# Nanobody replacements at the interface with a Micrococcaceae RidA family protein

The starting design was a 122-residue nanobody (VHH) modelled against a RidA family protein from Micrococcaceae. All structures and effects on binding here were computed, not measured, and may be mistaken.

Target sequence: MYETSLHPYSEIRIAEGGTAYVSGVLPYKEDGSIDRDFETAPQRILDVLGQRLEGQGMSLQDVIKTTVFVTDISWRDAMNEAYLATFTSPMPTRTIVEVRALPQNSPVEIEAIAWKKENS

Starting nanobody: QVQLQESGGGLVQAGGSLRLSCAAAGRTSGIFIMGWFRQAPGKEREFVGTMWLFPGRTYYADSVKGRFIISRDNAKNTVYLQMNSLKPEDTAVYYCAAVDEDEGGDDSYAYWGQGTQVTVSS

Numbering is sequential along each chain and follows no antibody scheme. The nanobody sat across several target loops and a helix. CDR1 reached the target's L6, H7 and Y28, while CDR2 spanned the Y28–D31 stretch and the helix around Q51. CDR3 met the target's Y9, D31, G32, R36, R52, Q104 and N105, and framework residue F47 rested against the target's D31.

Each candidate carried one replacement in the nanobody and was compared with the baseline, the best design up to that point.

## D102G

D102G ranked about level with the baseline. In CDR3, the aspartate had hydrogen-bonded to the target's Y9 and lain against it, whereas glycine only grazed Y9 and Q104. The nanobody's neighbouring E101 gained a backbone hydrogen bond to Y9, which may have compensated. D102 stayed.

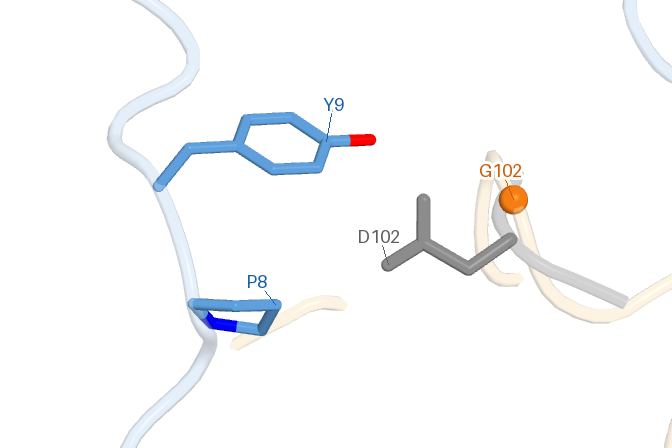
D102G beside the target's P8 and Y9, with the old side chain in gray, the new one in orange and target residues in blue. These views use one predicted model apiece and draw its polar contacts as dashes; only those that persist from model to model count as bonds in the text.

## E103Y

E103Y made no appreciable difference in silico. Glutamate and tyrosine at this CDR3 position both merely brushed the target's Q104, so the aromatic ring apparently found nothing to engage. The baseline was unchanged.

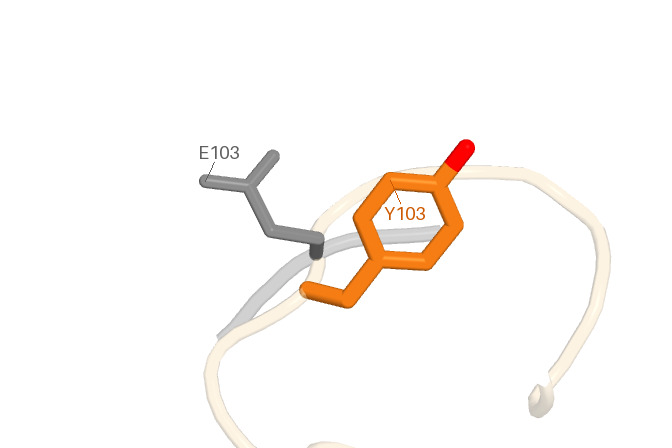
E103Y, with no target residue near enough to be drawn.

## S29H

With S29H, the candidate scored about the same as the baseline. This CDR1 serine had hydrogen-bonded to the backbone of the target's L6 and touched H7. Histidine spread across L6, H7 and P8 and made a backbone hydrogen bond with H7 instead. The broader contact brought no predicted benefit, and serine was kept.

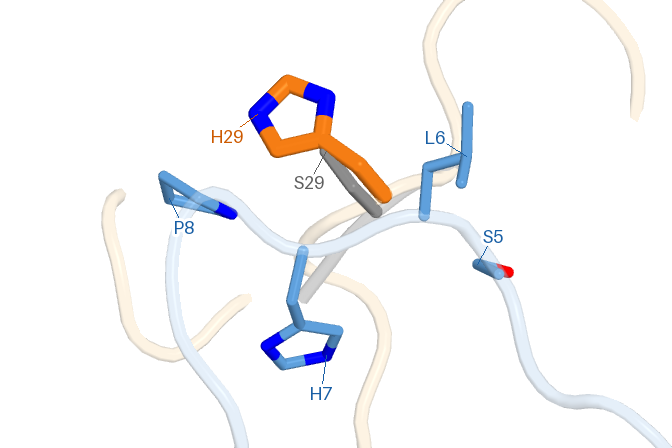
S29H alongside the target's S5, L6, H7 and P8.

## E101D

E101D left the modelled interaction essentially unchanged. The CDR3 glutamate had formed a hydrogen bond with the target's Y9 and a salt bridge with R52, but also lay near the negatively charged E11. The shorter aspartate traded those bonds for a hydrogen bond and packing with the target's Y28, and remained close to E11. The exchange seems to have been even, and it was not adopted.

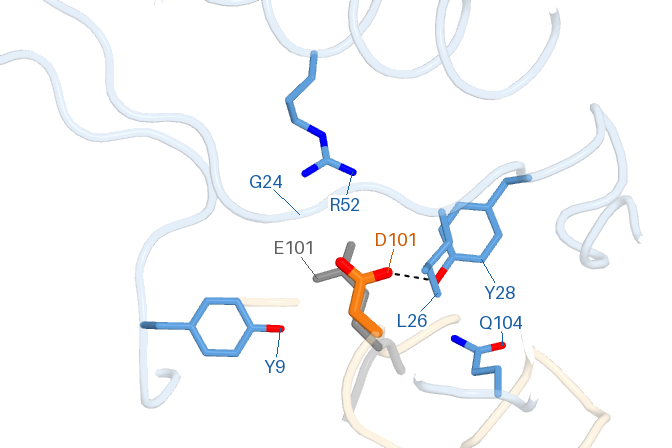
E101D among the target's Y9, G24, L26, Y28, R52 and Q104.

## F32L

F32L outperformed the baseline in silico. The CDR1 phenylalanine had leaned against the target's Y28. Leucine preserved that contact and also reached E11, suggesting that a smaller, more flexible hydrophobic side chain fitted this space better than a flat ring. F32L was carried forward.

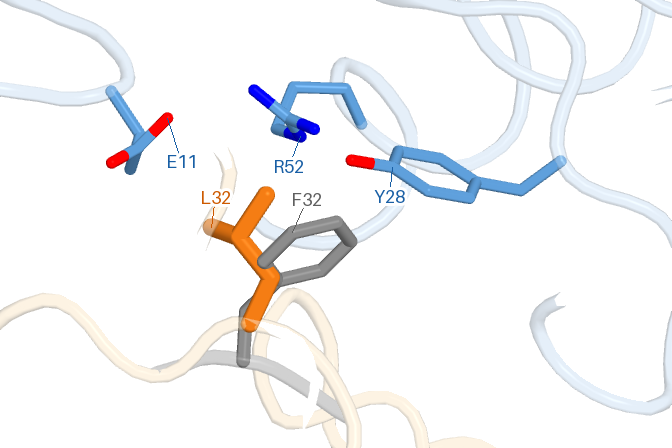
F32L with the target's E11, Y28 and R52.

## S108G

S108G scored far below the baseline. The CDR3 serine had hydrogen-bonded to the backbone of the target's G32. Glycine, with no hydroxyl, lost the bond and made only slight contact with G32 and Q104, and the nanobody's I33 also came away from G32. Small gains elsewhere did not make up for this. The serine probably anchored CDR3 to the target loop, and glycine may also have loosened the backbone. S108 was retained.

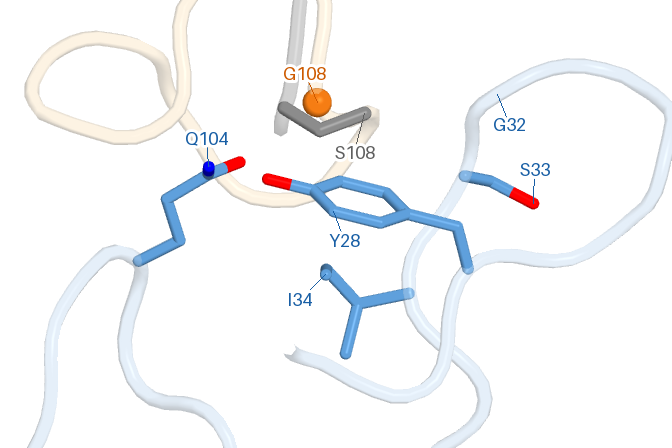
S108G near the target's Y28, G32, S33, I34 and Q104.

## F54I

The modelled interaction got stronger with F54I. In the baseline model, this CDR2 phenylalanine had shifted from its starting contact with the target's G55 to lie against E11. Isoleucine settled against R52 in the helix, and the nanobody's W52 and P55 gained contacts with the target's Q51 and E54, respectively. A compact branched side chain may have let CDR2 seat more closely along the helix. The baseline became F32L+F54I.

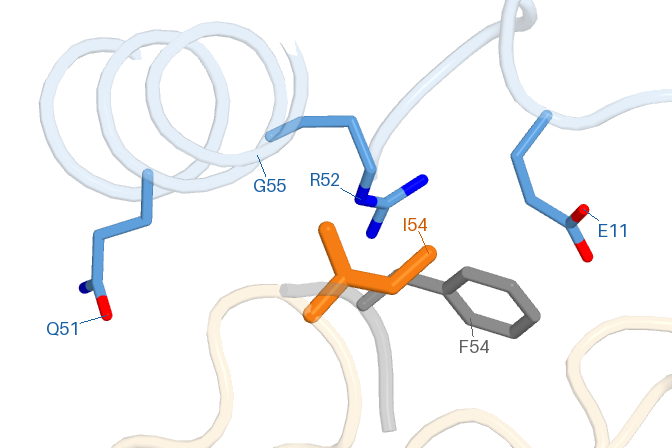
F54I with the target's E11, Q51, R52 and G55.

## V99I

V99I ranked worse than the baseline. The CDR3 valine had touched the target's Y28, and isoleucine added G32. However, the nanobody's L32 lost its contact with Y28, R57 its hydrogen bond to Q51, and D100 its backbone hydrogen bond to Q104, although D100 gained a bond to H7. In this background, the extra methyl group may have disturbed its neighbours. Valine stayed.

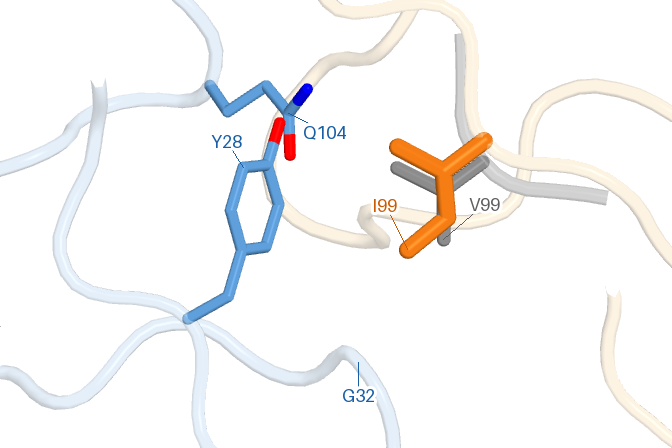
V99I beside the target's Y28, G32 and Q104.

## E101G

E101G scored above the baseline. By now, the modelled glutamate no longer made its original bonds to the target's Y9 and R52. It lay against the target's hydrophobic L26 and near another acid, the target's E109. Glycine had only glancing contact with Y9, Y28 and Q104. The gain plausibly came from removing a poorly placed negative charge, which would also fit the lack of improvement with aspartate. The baseline became F32L+F54I+E101G.

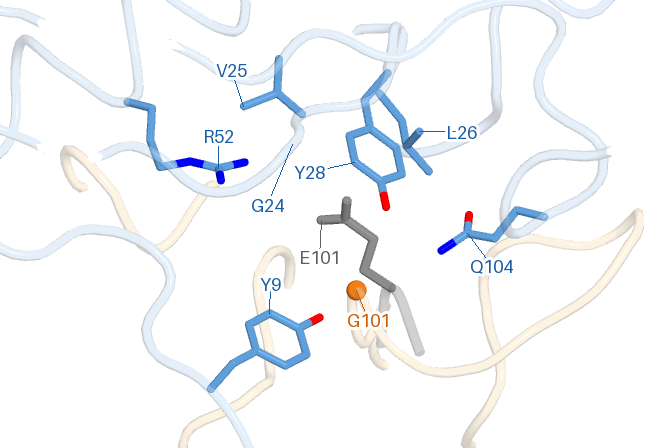
E101G among the target's Y9, G24, V25, L26, Y28, R52 and Q104.

## Y109I

Y109I underperformed in silico. The nanobody's CDR3 tyrosine had covered the target's D31 and G32 and hydrogen-bonded to the D31 backbone. Isoleucine, shorter and without a hydroxyl, hardly reached D31. New contacts from the nanobody's V99 and S108 to the same target loop apparently could not compensate, and the candidate was dropped.

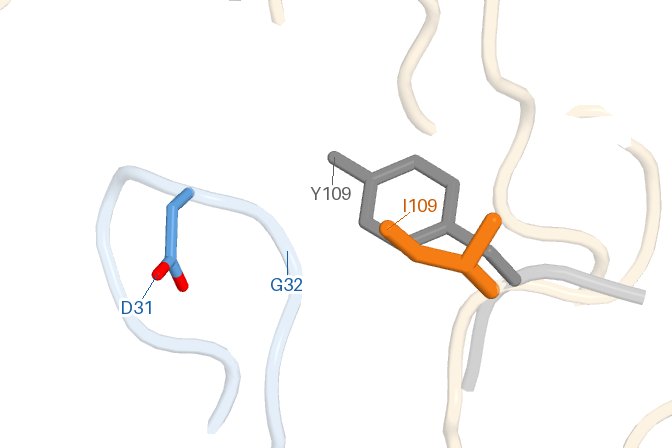
Y109I next to the target's D31 and G32.

## Y109M

With Y109M, the modelled interaction got weaker. Methionine kept contact with the target's G32 but lost the tyrosine's packing and hydrogen bond at D31. The nanobody's S108 also lost its bond to G32, while D107 gained a salt bridge with the target's R36. Together with the isoleucine result, this suggested that hydrophobic bulk alone could not stand in for a ring carrying a hydroxyl. Y109 remained.

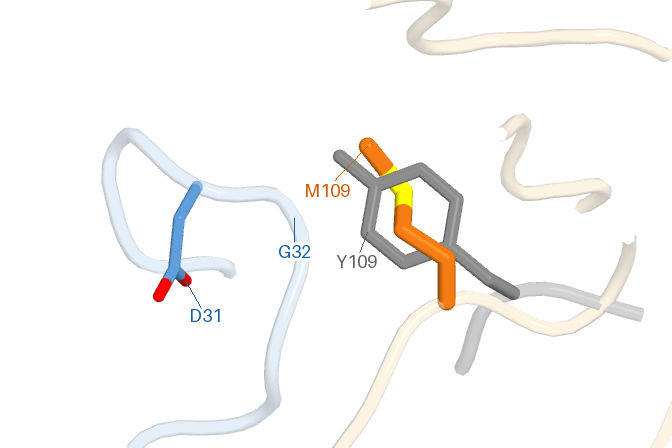
Y109M next to the target's D31 and G32.

## E103Y revisited

Applied to the current baseline, E103Y ranked neither better nor worse. Residue 103 now made a backbone hydrogen bond to the target's Q104, and tyrosine preserved it. A bond made through the main chain need not depend on the side chain, which probably explains the tolerance. Glutamate was kept.

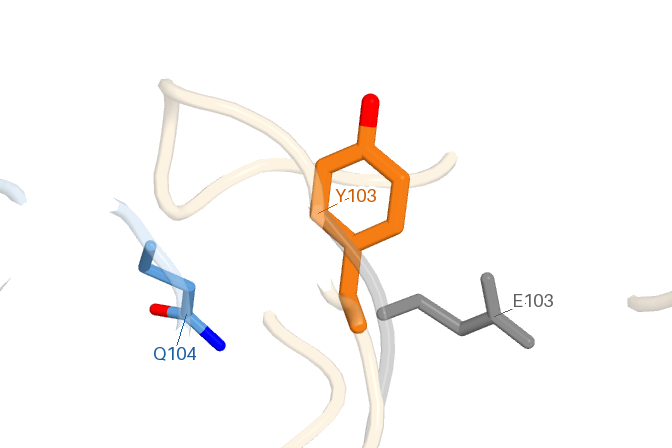
E103Y beside the target's Q104.

## T50K

T50K ranked far worse. The CDR2 threonine had hydrogen-bonded to the backbone of the target's E30 and sat against D31. With lysine, the nanobody could not be placed reliably on the target, so no new contacts could be read. A positive charge might seem suited to these acidic residues, but the long side chain probably had no room where threonine had fitted closely. T50 stayed.

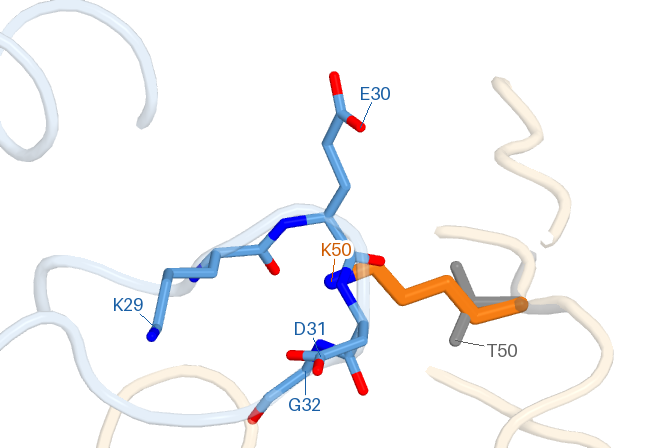
T50K, with the variant laid onto the earlier design's pose, near the target's K29, E30, D31 and G32.

## Y59E

The Y59E candidate fell far below the baseline in silico. This CDR2 tyrosine had rested against the target's E30 and hydrogen-bonded to Q51. Glutamate still touched E30 but lost the bond, and the nanobody's W52 lost its packing with K29 and E30 and its hydrogen bond to the E30 backbone. The ring may have supported this whole patch, and an acid beside E30 was probably an added penalty. The replacement was discarded.

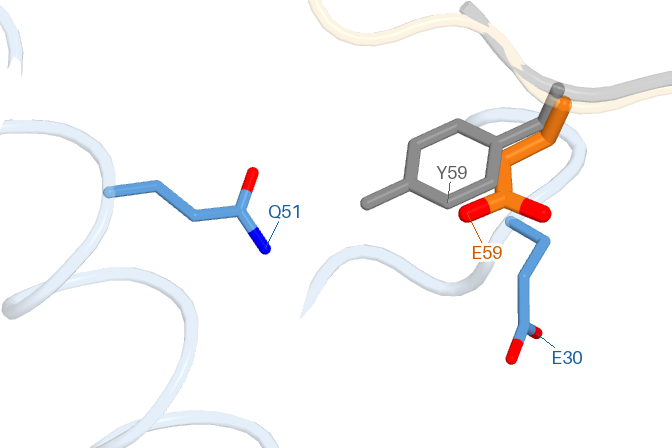
Y59E with the target's E30 and Q51.

## Y59L

Y59L underperformed the baseline by a wide margin. The model gave no trustworthy placement to compare with the tyrosine's contacts at the target's E30 and Q51. Since leucine is uncharged, repulsion alone could not account for both results at this position. More likely, the tyrosine's ring and hydroxyl were needed to link the target's loop and helix. Y59 was retained.

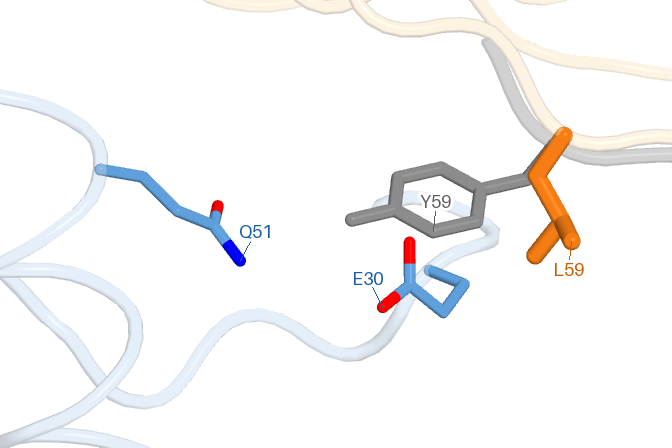
Y59L with the target's E30 and Q51.

## V99I revisited

On the baseline containing E101G, V99I scored about level. As before, isoleucine added the target's G32 to valine's contact with Y28, and the nanobody's D100 gained a hydrogen bond to H7. The earlier losses did not recur, suggesting that the cost of the larger side chain depended on its surroundings. Valine was kept.

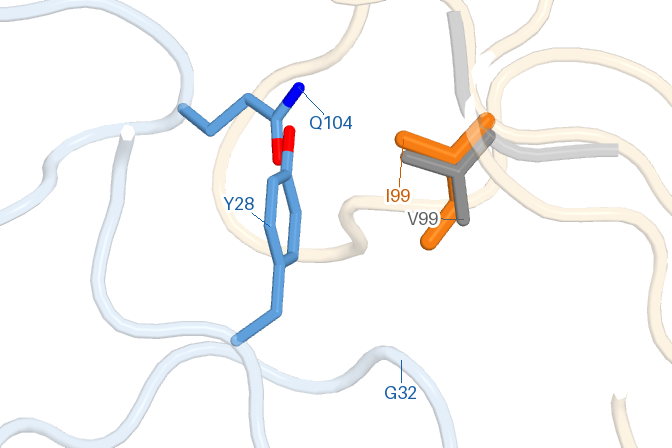
V99I in the later baseline, beside the target's Y28, G32 and Q104.

## The final design

The best design was F32L+F54I+E101G. It ranked far better than the starting nanobody, and its interface was predicted with confidence.

Final nanobody: QVQLQESGGGLVQAGGSLRLSCAAAGRTSGILIMGWFRQAPGKEREFVGTMWLIPGRTYYADSVKGRFIISRDNAKNTVYLQMNSLKPEDTAVYYCAAVDGDEGGDDSYAYWGQGTQVTVSS

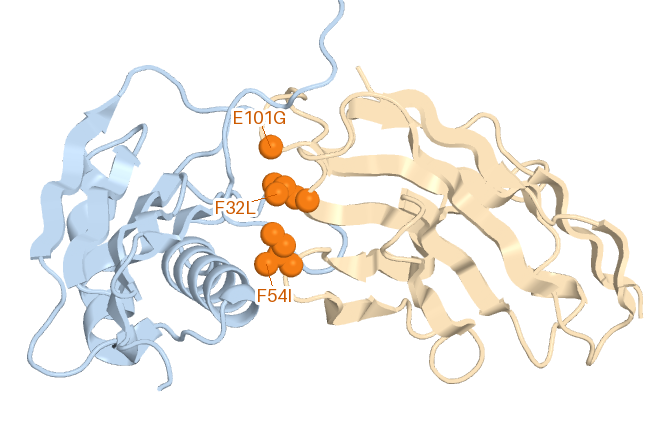
The whole final complex, with the target in pale blue, the nanobody in pale orange and the side chains that differ from the start as orange spheres.

## What this target wants from a binder

The predictions favoured a close hold on the target's Y28–G32 loop, with hydrogen bonds to its backbone from the nanobody's T50, W52, S108 and Y109. They preferred small hydroxyl-bearing side chains at 50 and 108, and tyrosine at both 109 and 59, the latter linking the target's E30 to Q51. The nanobody's W52 also spanned loop and helix, and R57 paired with the target's Q51 and E54, though neither was varied.

Around that core, the models favoured branched aliphatic side chains over phenylalanine, with leucine at 32 against the target's E11 and Y28 and isoleucine at 54 against R52. At 101, near acidic target residues, glycine was preferred to glutamate. Positions 29, 102 and 103 tolerated the replacements tried, and isoleucine at 99 was at best equal to valine.

The predictions argued against a long, charged side chain at 50, glycine at 108, and giving up the tyrosine at either 59 or 109. Extra contact did not reliably help, and all the predicted gains came from smaller side chains that left the bonds to the target's loop intact.